# Reading a Nanobody Interface on an SRR1-like Protein, Step by Step

What is the target? It is an SRR1-like domain-containing protein from Trichoderma, and the sequence shown may be one domain of it.

Target sequence: MEDAAIAEMMAEIQQNPPEEEWTLVPVRKGKGGRPKPVPDPTDVKAILSQPTMRPRSILASSSKEAIAGQHFYILRDYKESRECRVLQALINVFKAEIKGSEDPITKAICLGIGSFDPDNGSWITKERTHMQFAAFSIILDELLIFQEPAFNESDAEFITSLGHEVVESPAAFDKVDSTTFVFGIHLYRDIYAQVFKNGEYPALFVGTGWNVWSNVSFRWTAEENHSLALLKAMETTHKRFPFPETPGKNIFYGTSIYWAST

What is the binder? It is a nanobody, a single antibody domain that meets its target mainly through three loops, CDR1, CDR2 and CDR3.

Starting binder sequence: QVQLVESGGGLVQAGGSLRLSCAASGFTDTINHMAWYRQAPGKEREWVAAIDVGDDSTRYADSVKGRFTISRDNAKNTVYLQMNSLKPEDTAVYYCNVLAVGPRRRINFYWGQGTQVTVSA

Computed backbone of the complex, before any changes:
Amino acid sequence: MEDAAIAEMMAEIQQNPPEEEWTLVPVRKGKGGRPKPVPDPTDVKAILSQPTMRPRSILASSSKEAIAGQHFYILRDYKESRECRVLQALINVFKAEIKGSEDPITKAICLGIGSFDPDNGSWITKERTHMQFAAFSIILDELLIFQEPAFNESDAEFITSLGHEVVESPAAFDKVDSTTFVFGIHLYRDIYAQVFKNGEYPALFVGTGWNVWSNVSFRWTAEENHSLALLKAMETTHKRFPFPETPGKNIFYGTSIYWAST
Amino acid sequence: QVQLVESGGGLVQAGGSLRLSCAASGFTDTINHMAWYRQAPGKEREWVAAIDVGDDSTRYADSVKGRFTISRDNAKNTVYLQMNSLKPEDTAVYYCNVLAVGPRRRINFYWGQGTQVTVSA
């Protein structure tokens, strides 16, 4: 049973934390040394001459270099996390199950990730965006396409400096087909309905899953019922697993990963 | 400041009733639905009931259908859970949950601190 095999694998990883995998790199200098490093010179060093002043309203804007420095630190910590190890195991499973081709995913689209440079300077908001990007980039680290109306110039410059693409809303929705990876954390179901609008489902989808929407009462408009029906229908053509959550944080709360199965 | 203030928990004998309240305040985003969850000792948090703020439509977990009623006061952003015919299995910490929709259709989830419900045999 594929679902039973996935569950057994996840349970074994959780029960037997891979200290060997964890130590594969961590105690080597290649990952920034032994103790968790002090924040690097961008966000923490340049801004954290006053670390106790978070969130700071006077920090109105960050450069792409400051964003990159914050991201490097957050990505490194995420790569060492147990939730990332669970994600890596899931990646191995769904890549083996999506079609028989060597690489059935032809494009990756990130929707609504938020700003790395929010107007209010909120660290909680920045961390959420950085963590979501970290997870997105672990799943597929080739050319990525971003649609986020909240991006400012620094956000867009950071993303494009990595070789990725930023598109204006709503251009990304028309790019979705059965070879697409869609990543959209914490969006209302009407956005997901745009992703599924012609009944064509992505090969891989990360977002707020039916396990959340099934818990709410919905009977008000034909449009809302249609959006729910589109989300529910994916349950029949895709396998679903809870997206690995970050302990103590809401960054991936209620998020599922869906993949088309052979 | 977003606040969810729960009240109405307590000790009750099997077959009894309790009414929980959750007052929501400080939201700048649109409250889309309000819900109750519960967590018994040693168990995972489970959904109990939800109400849609737009039309007051409701849904219930199978384990509480016919015994629990979720409702709200439109004027106060307050959700209630009327719990009748309580069983020892209903013993748990009950949590208020709000789903709110912000700019660009971003959703956020908020949790109250919980209120203890204890049903003695």

Residues are numbered sequentially along each chain shown, not by an antibody numbering scheme.

Where does the binder sit? The site combines the target loop from His186 to Tyr188, the helix residues Val212 to Asn215, and the loop running through Val216, Phe218 and Trp220. Much of this surface is nonpolar or aromatic, but the acidic residues Glu148, Asp190 and Glu224 lie around it, as does the basic Arg189. In the starting model, CDR3 makes most of the contacts, with CDR1 and CDR2 reaching the Val216 to Trp220 side.

How is each outcome known? Every structure and every verdict here is computed, and nothing has been measured at the bench.

## 1. Phe109 in CDR3

If we introduced p.Phe109Leu, should we expect the binder to improve? In the starting design, the binder's Phe109 packs against the target's His186, Val212 and Tyr253.

Result: No, expect a large decline. The model no longer settles on a reliable way of docking, so there are no new contacts to read. Leucine is nonpolar too, but it is smaller and has no aromatic ring, which probably leaves this pocket poorly filled. The starting design remains the best design so far.

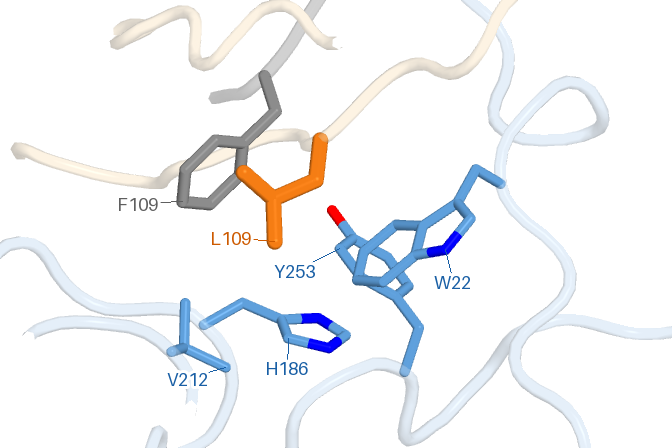
Close-up of p.Phe109Leu, with the old side chain in gray, the new one in orange and the target's Trp22, His186, Val212 and Tyr253 in blue. In every panel, a dashed line is a polar contact in that particular model; the text goes by what most predictions agree on, which may be fewer bonds.

## 2. Asn32, Arg104 and Ile107

I'm planning to introduce p.Asn32Trp, p.Arg104His and p.Ile107Glu together. What happens to binding? On the binder, Asn32 in CDR1 hydrogen-bonds to target Tyr188 and packs on it. Arg104 in CDR3 forms a salt bridge with Glu148 and rests on Pro149 and Ala150. Ile107, also in CDR3, packs among His186, Leu187, Tyr188 and Trp213, while its backbone pairs with that of His186.

Result: Predicted binding decreases sharply, and the docking becomes uncertain. Placing a charged glutamate among largely nonpolar neighbors is a likely contributor, but three substitutions arrive at once and none can be blamed alone. The best design so far is unchanged.

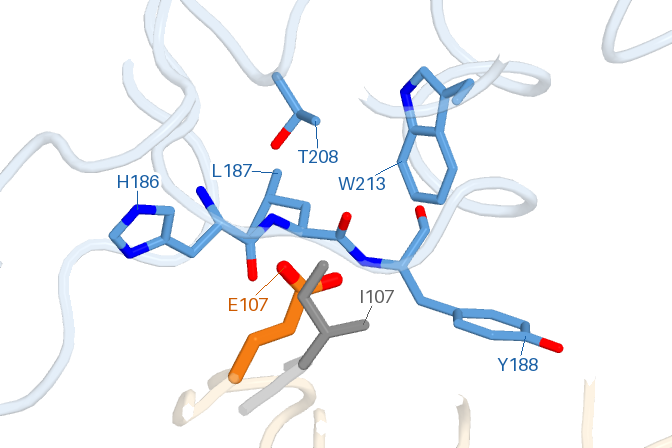
Close-up of p.Ile107Glu, with the target's His186, Leu187, Tyr188, Thr208 and Trp213.

## 3. His33 and Arg106

Does p.His33Phe with p.Arg106Lys strengthen or weaken the complex with the target? The binder's His33, in CDR1, packs on target Val216. Arg106, in CDR3, hydrogen-bonds to the backbone of Gly112 and forms a salt bridge with Glu148, but also lies near Arg128, which carries the same charge.

Result: The pair is predicted to strengthen it, and this version becomes the best design so far. Phe33 now packs on Tyr188, Val216, Phe218 and Arg219. Lys106 gives up the salt bridge, keeps its bond to the Gly112 backbone, adds one to the backbone of Ile185 and packs on Leu187. The larger nonpolar surface of phenylalanine plausibly suits this area, though the step does not separate the two effects.

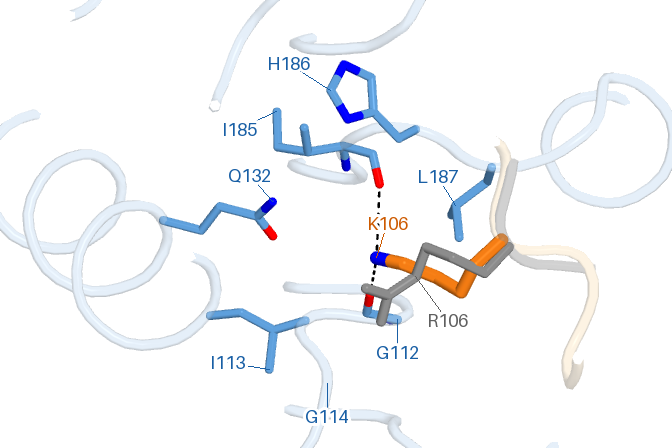
Close-up of p.Arg106Lys, with the target's Gly112, Ile113, Gly114, Gln132, Ile185, His186 and Leu187.

## 4. Ile107 in CDR3

If we introduced p.Ile107Leu, should we expect the binder to improve? Ile107 still packs on the target's His186, Leu187, Tyr188 and Trp213, with its backbone paired to His186.

Result: No, a large decline is expected, and the model gives no dependable pose. Leucine matches isoleucine in size and greasiness, so neither property explains the loss; the different branching of the side chain may matter in a tight spot. The best design so far stays in place.

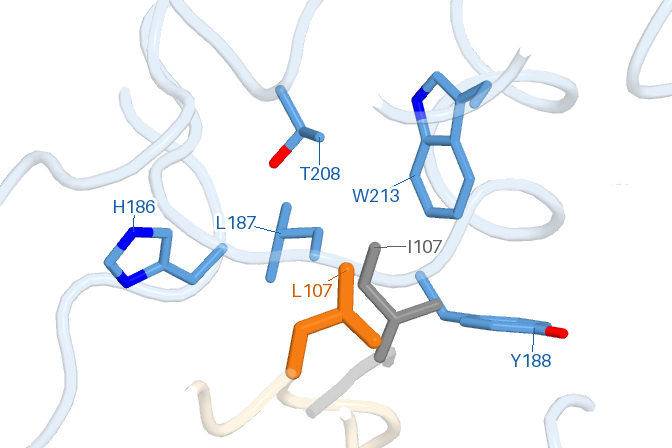
Close-up of p.Ile107Leu, with the target's His186, Leu187, Tyr188, Thr208 and Trp213.

## 5. Asn32, Gly54 and Asp55

I'm planning to introduce p.Asn32Tyr, p.Gly54Arg and p.Asp55Glu together. What happens to binding? In the best design so far, the binder's Asn32 makes only slight contact with target Tyr188, and neither Gly54 nor Asp55, both in CDR2, holds a lasting contact.

Result: Binding is predicted to increase, and the triple substitution is carried forward. Tyr32 packs on Tyr188. Arg54 forms a salt bridge with Glu224, despite having Arg189 nearby with the same charge. Glu55 hydrogen-bonds to Trp220 and packs on it. The new contacts, including one between opposite charges, probably help as a group; their separate shares are unknown.

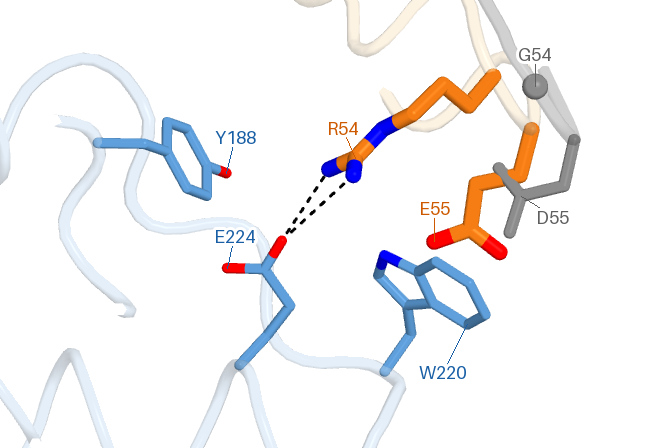
Close-up of p.Gly54Arg and p.Asp55Glu, with the target's Tyr188, Trp220 and Glu224.

## 6. Phe33 and Arg54

Does p.Phe33Glu with p.Arg54Gly strengthen or weaken the complex with the target? The binder's Phe33 packs on target Tyr188, Val216 and Phe218, while Arg54 holds its salt bridge with Glu224 close to Arg189.

Result: The pair is predicted to weaken it severely, with no trustworthy docking left. One substitution puts a charge where a nonpolar ring sat, and the other removes a charged partner of Glu224. Either could contribute, and this step cannot divide the blame. The best design so far is kept.

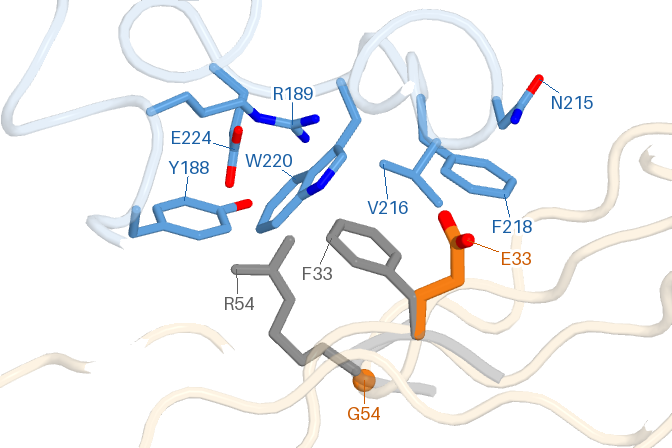
Close-up of p.Phe33Glu and p.Arg54Gly, laid onto the earlier design's pose, with the target's Tyr188, Arg189, Asn215, Val216, Phe218, Trp220 and Glu224.

## 7. Phe33 alone

If we introduced p.Phe33Glu by itself, should we expect the binder to improve? Arg54 stays this time, and Phe33 starts from the same contacts with the target's Tyr188, Val216 and Phe218.

Result: No, expect a large decline; again the docking cannot be placed with confidence. This substitution is therefore enough to cause a severe predicted loss without any change at Arg54. A charged side chain is likely a poor match for the nonpolar surface of Val216 and Phe218. The best design so far does not change.

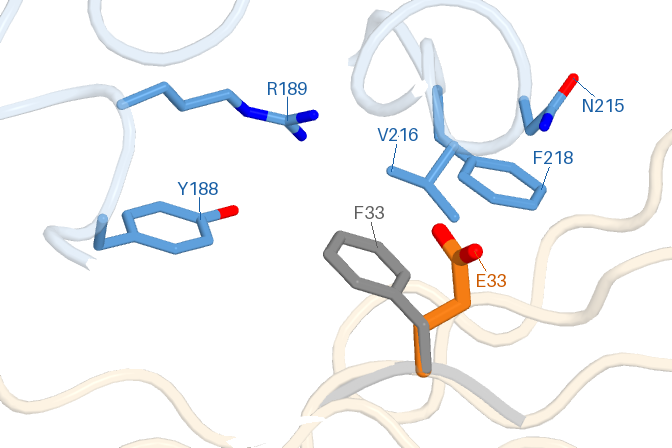
Close-up of p.Phe33Glu, laid onto the earlier design's pose, with the target's Tyr188, Arg189, Asn215, Val216 and Phe218.

## 8. Arg59 in CDR2

I'm planning to introduce p.Arg59Tyr. What happens to binding? The binder's Arg59 packs on target Phe218 in the best design so far.

Result: Predicted binding decreases by a large margin, and no clear pose survives. Tyrosine could in principle also pack against a phenylalanine, so the recorded contact does not explain the size of the loss. The best design so far holds.

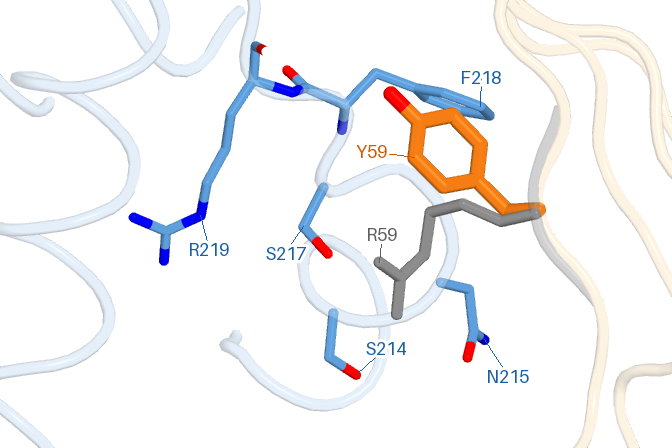
Close-up of p.Arg59Tyr, laid onto the earlier design's pose, with the target's Ser214, Asn215, Ser217, Phe218 and Arg219.

## 9. Ile31 in CDR1

Does p.Ile31Pro strengthen or weaken the complex with the target? The binder's Ile31 has no lasting contact with the target, but it sits two positions before Phe33.

Result: It is predicted to strengthen it, and the substitution is carried forward. Pro31 does not touch the target either; the one recorded gain is that Phe33 now also packs on Arg189. Proline is more rigid than isoleucine, so it may steady the loop, but the contacts do not establish this.

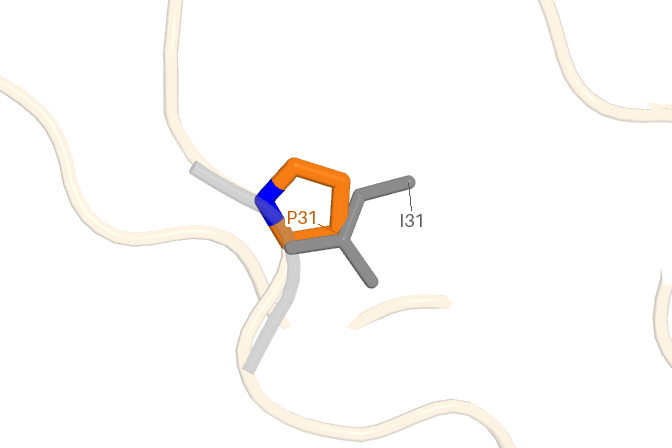
Close-up of p.Ile31Pro, where no target residue is close enough to be drawn.

## 10. Leu99 in CDR3

If we introduced p.Leu99Tyr, should we expect the binder to improve? The binder's Leu99 only grazes target Trp213.

Result: No, a decline is expected, plain but not among the most severe. Tyr99 does gain packing on Val212 and Val216. Meanwhile, Phe33 loses Arg189 and Phe109 loses Val212. The bulkier side chain may be crowding its neighbors, so its own new contacts come at a cost. The best design so far remains the one with Pro31.

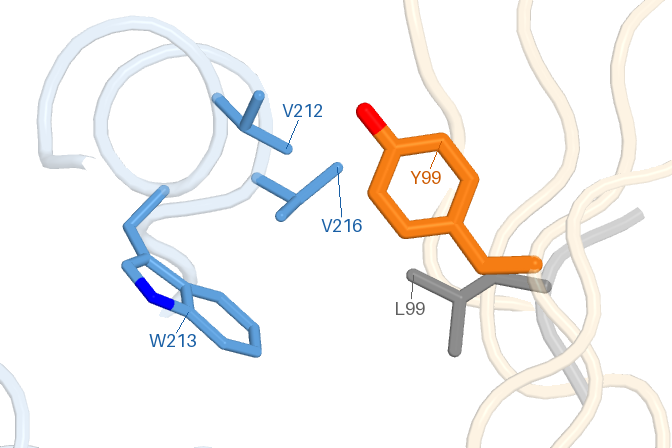
Close-up of p.Leu99Tyr, with the target's Val212, Trp213 and Val216.

## 11. Phe33, Glu55 and Ile107

I'm planning to introduce p.Phe33Met, p.Glu55Asp and p.Ile107Glu together. What happens to binding? The binder's Phe33 packs on target Tyr188, Arg189, Val216 and Phe218, and Glu55 packs on Trp220. Ile107 packs on His186, Leu187, Tyr188 and Trp213 and keeps its backbone pairing with His186.

Result: Binding is predicted to decrease greatly, and the binder shifts on the target. Met33 keeps only Val216 and Phe218, Asp55 merely brushes Arg219, and Glu107 retains the backbone pairing but no longer packs on Trp213. Elsewhere, Ala50 loses Phe218, while Asp52 and Arg54 lose contacts with Trp220. The charge at position 107 is a plausible problem, but the three effects are not separated. The best design so far stands.

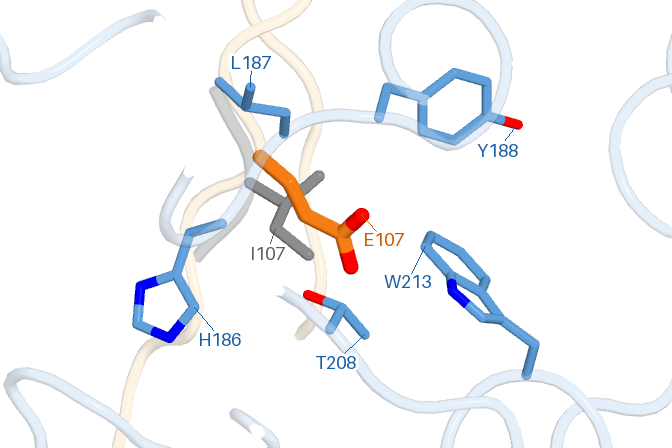
Close-up of p.Ile107Glu, with the target's His186, Leu187, Tyr188, Thr208 and Trp213.

## 12. Arg105 and Lys106

Does p.Arg105Val with p.Lys106His strengthen or weaken the complex with the target? The binder's Arg105 forms a salt bridge with target Asp190, packs on Tyr188 and Ile191, and pairs backbone to backbone with Tyr188. Lys106 hydrogen-bonds to the backbone of Gly112 and Ile185 and packs on Leu187.

Result: The pair is predicted to weaken it strongly, and the pose moves. Val105 keeps the backbone pairing and packs on Ile47, Tyr188 and Ile191, but valine has no charge to offer Asp190. His106 scarcely meets His186. Arg54 also loses its salt bridge with Glu224, and Arg59 its hydrogen bond to Ser217. Lost polar and charged contacts fit the decline, without showing which substitution matters more. The best design so far is retained.

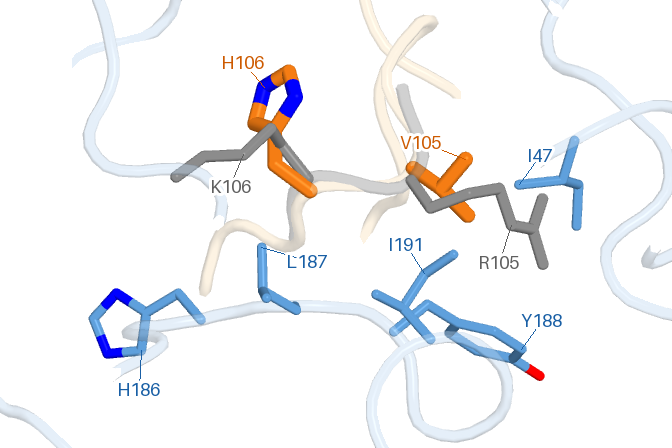
Close-up of p.Arg105Val and p.Lys106His, with the old binder laid onto the new pose and the target's Ile47, His186, Leu187, Tyr188 and Ile191.

## 13. Asp52, Ser57 and Phe109

If we introduced p.Asp52Asn, p.Ser57Ala and p.Phe109Leu together, should we expect the binder to improve? In CDR2, the binder's Asp52 packs on target Phe218 and hydrogen-bonds to Trp220, and Ser57 packs on Phe218. Phe109 packs on His186, Val212 and Tyr253.

Result: No, expect a large decline, with the docking left unresolved. The smaller, non-aromatic leucine is a reasonable suspect, since the same substitution alone undermines the starting design. The CDR2 substitutions cannot be judged from this step. The best design so far is unaffected.

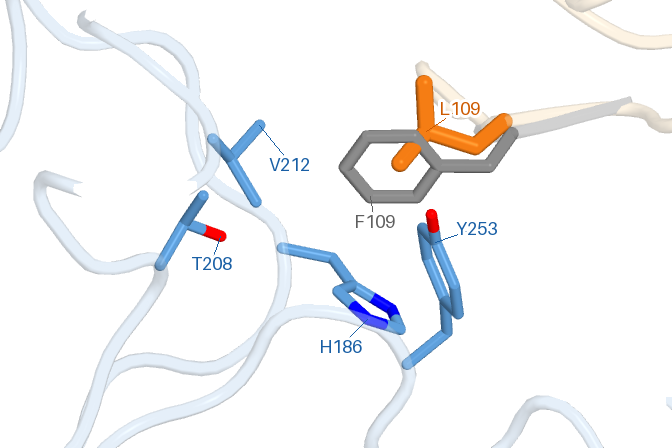
Close-up of p.Phe109Leu, laid onto the earlier design's pose, with the target's His186, Thr208, Val212 and Tyr253.

## 14. Arg104 in CDR3

I'm planning to introduce p.Arg104Leu. What happens to binding? The binder's Arg104 forms a salt bridge with target Glu148 and packs on Pro149 and Ala150.

Result: Predicted binding stays about where it is, although the pose shifts. Leu104 loses the salt bridge but packs on Gln50, Pro149 and Ala150. Nonpolar packing may make up for the missing charge. The substitution is not carried forward.

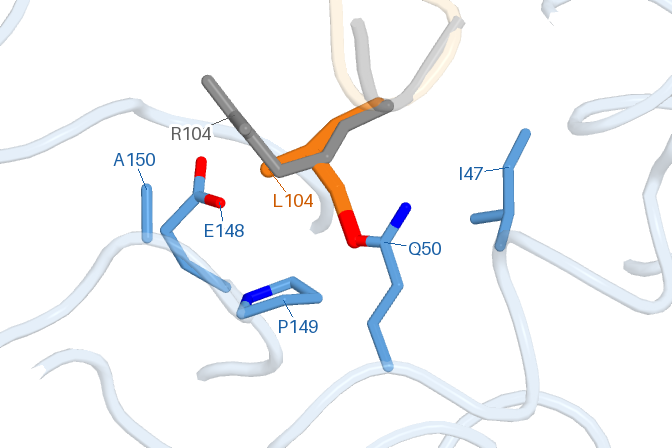
Close-up of p.Arg104Leu, with the old binder laid onto the new pose and the target's Ile47, Gln50, Glu148, Pro149 and Ala150.

## Which design comes out best?

The overall best is the design reached with p.Ile31Pro. It differs from the start by that substitution plus p.Asn32Tyr, p.His33Phe, p.Gly54Arg, p.Asp55Glu and p.Arg106Lys, and it is predicted to be far better than the start.

Final binder sequence: QVQLVESGGGLVQAGGSLRLSCAASGFTDTPYFMAWYRQAPGKEREWVAAIDVREDSTRYADSVKGRFTISRDNAKNTVYLQMNSLKPEDTAVYYCNVLAVGPRRKINFYWGQGTQVTVSA

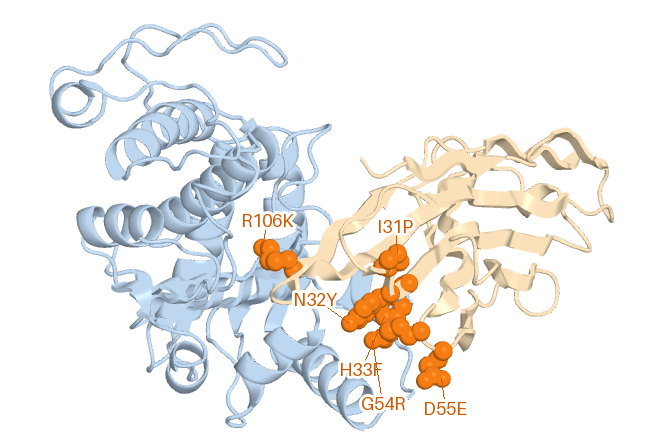
The whole final complex, with the target in pale blue, the binder in pale orange and the side chains that differ from the start as orange spheres.

## What does this target want from a binder?

Which positions carry the interface? The predictions favor an aromatic, nonpolar side chain at binder position 33, facing Tyr188, Val216 and Phe218. Glutamate there is harmful even on its own; methionine is tested only in company. They also favor keeping Phe109 against His186, Val212 and Tyr253, and Ile107 beside Trp213, where even leucine fares badly.

Where does charge help? Arg54 facing Glu224 and Arg105 facing Asp190 fit the acidic edges of the site, though neither is tested alone. Lys106 and Glu55 belong to the best design, but their individual value is also unproven, as is that of Tyr32 on Tyr188. Arg59 is worth keeping, for reasons the contacts leave open. Arg104 looks more replaceable, since leucine does about as well.

What should be avoided? The predictions speak against a charge in place of Phe33, a smaller side chain in place of Phe109, and added bulk at Leu99. They also suggest that a residue away from the target can matter, as Pro31 does.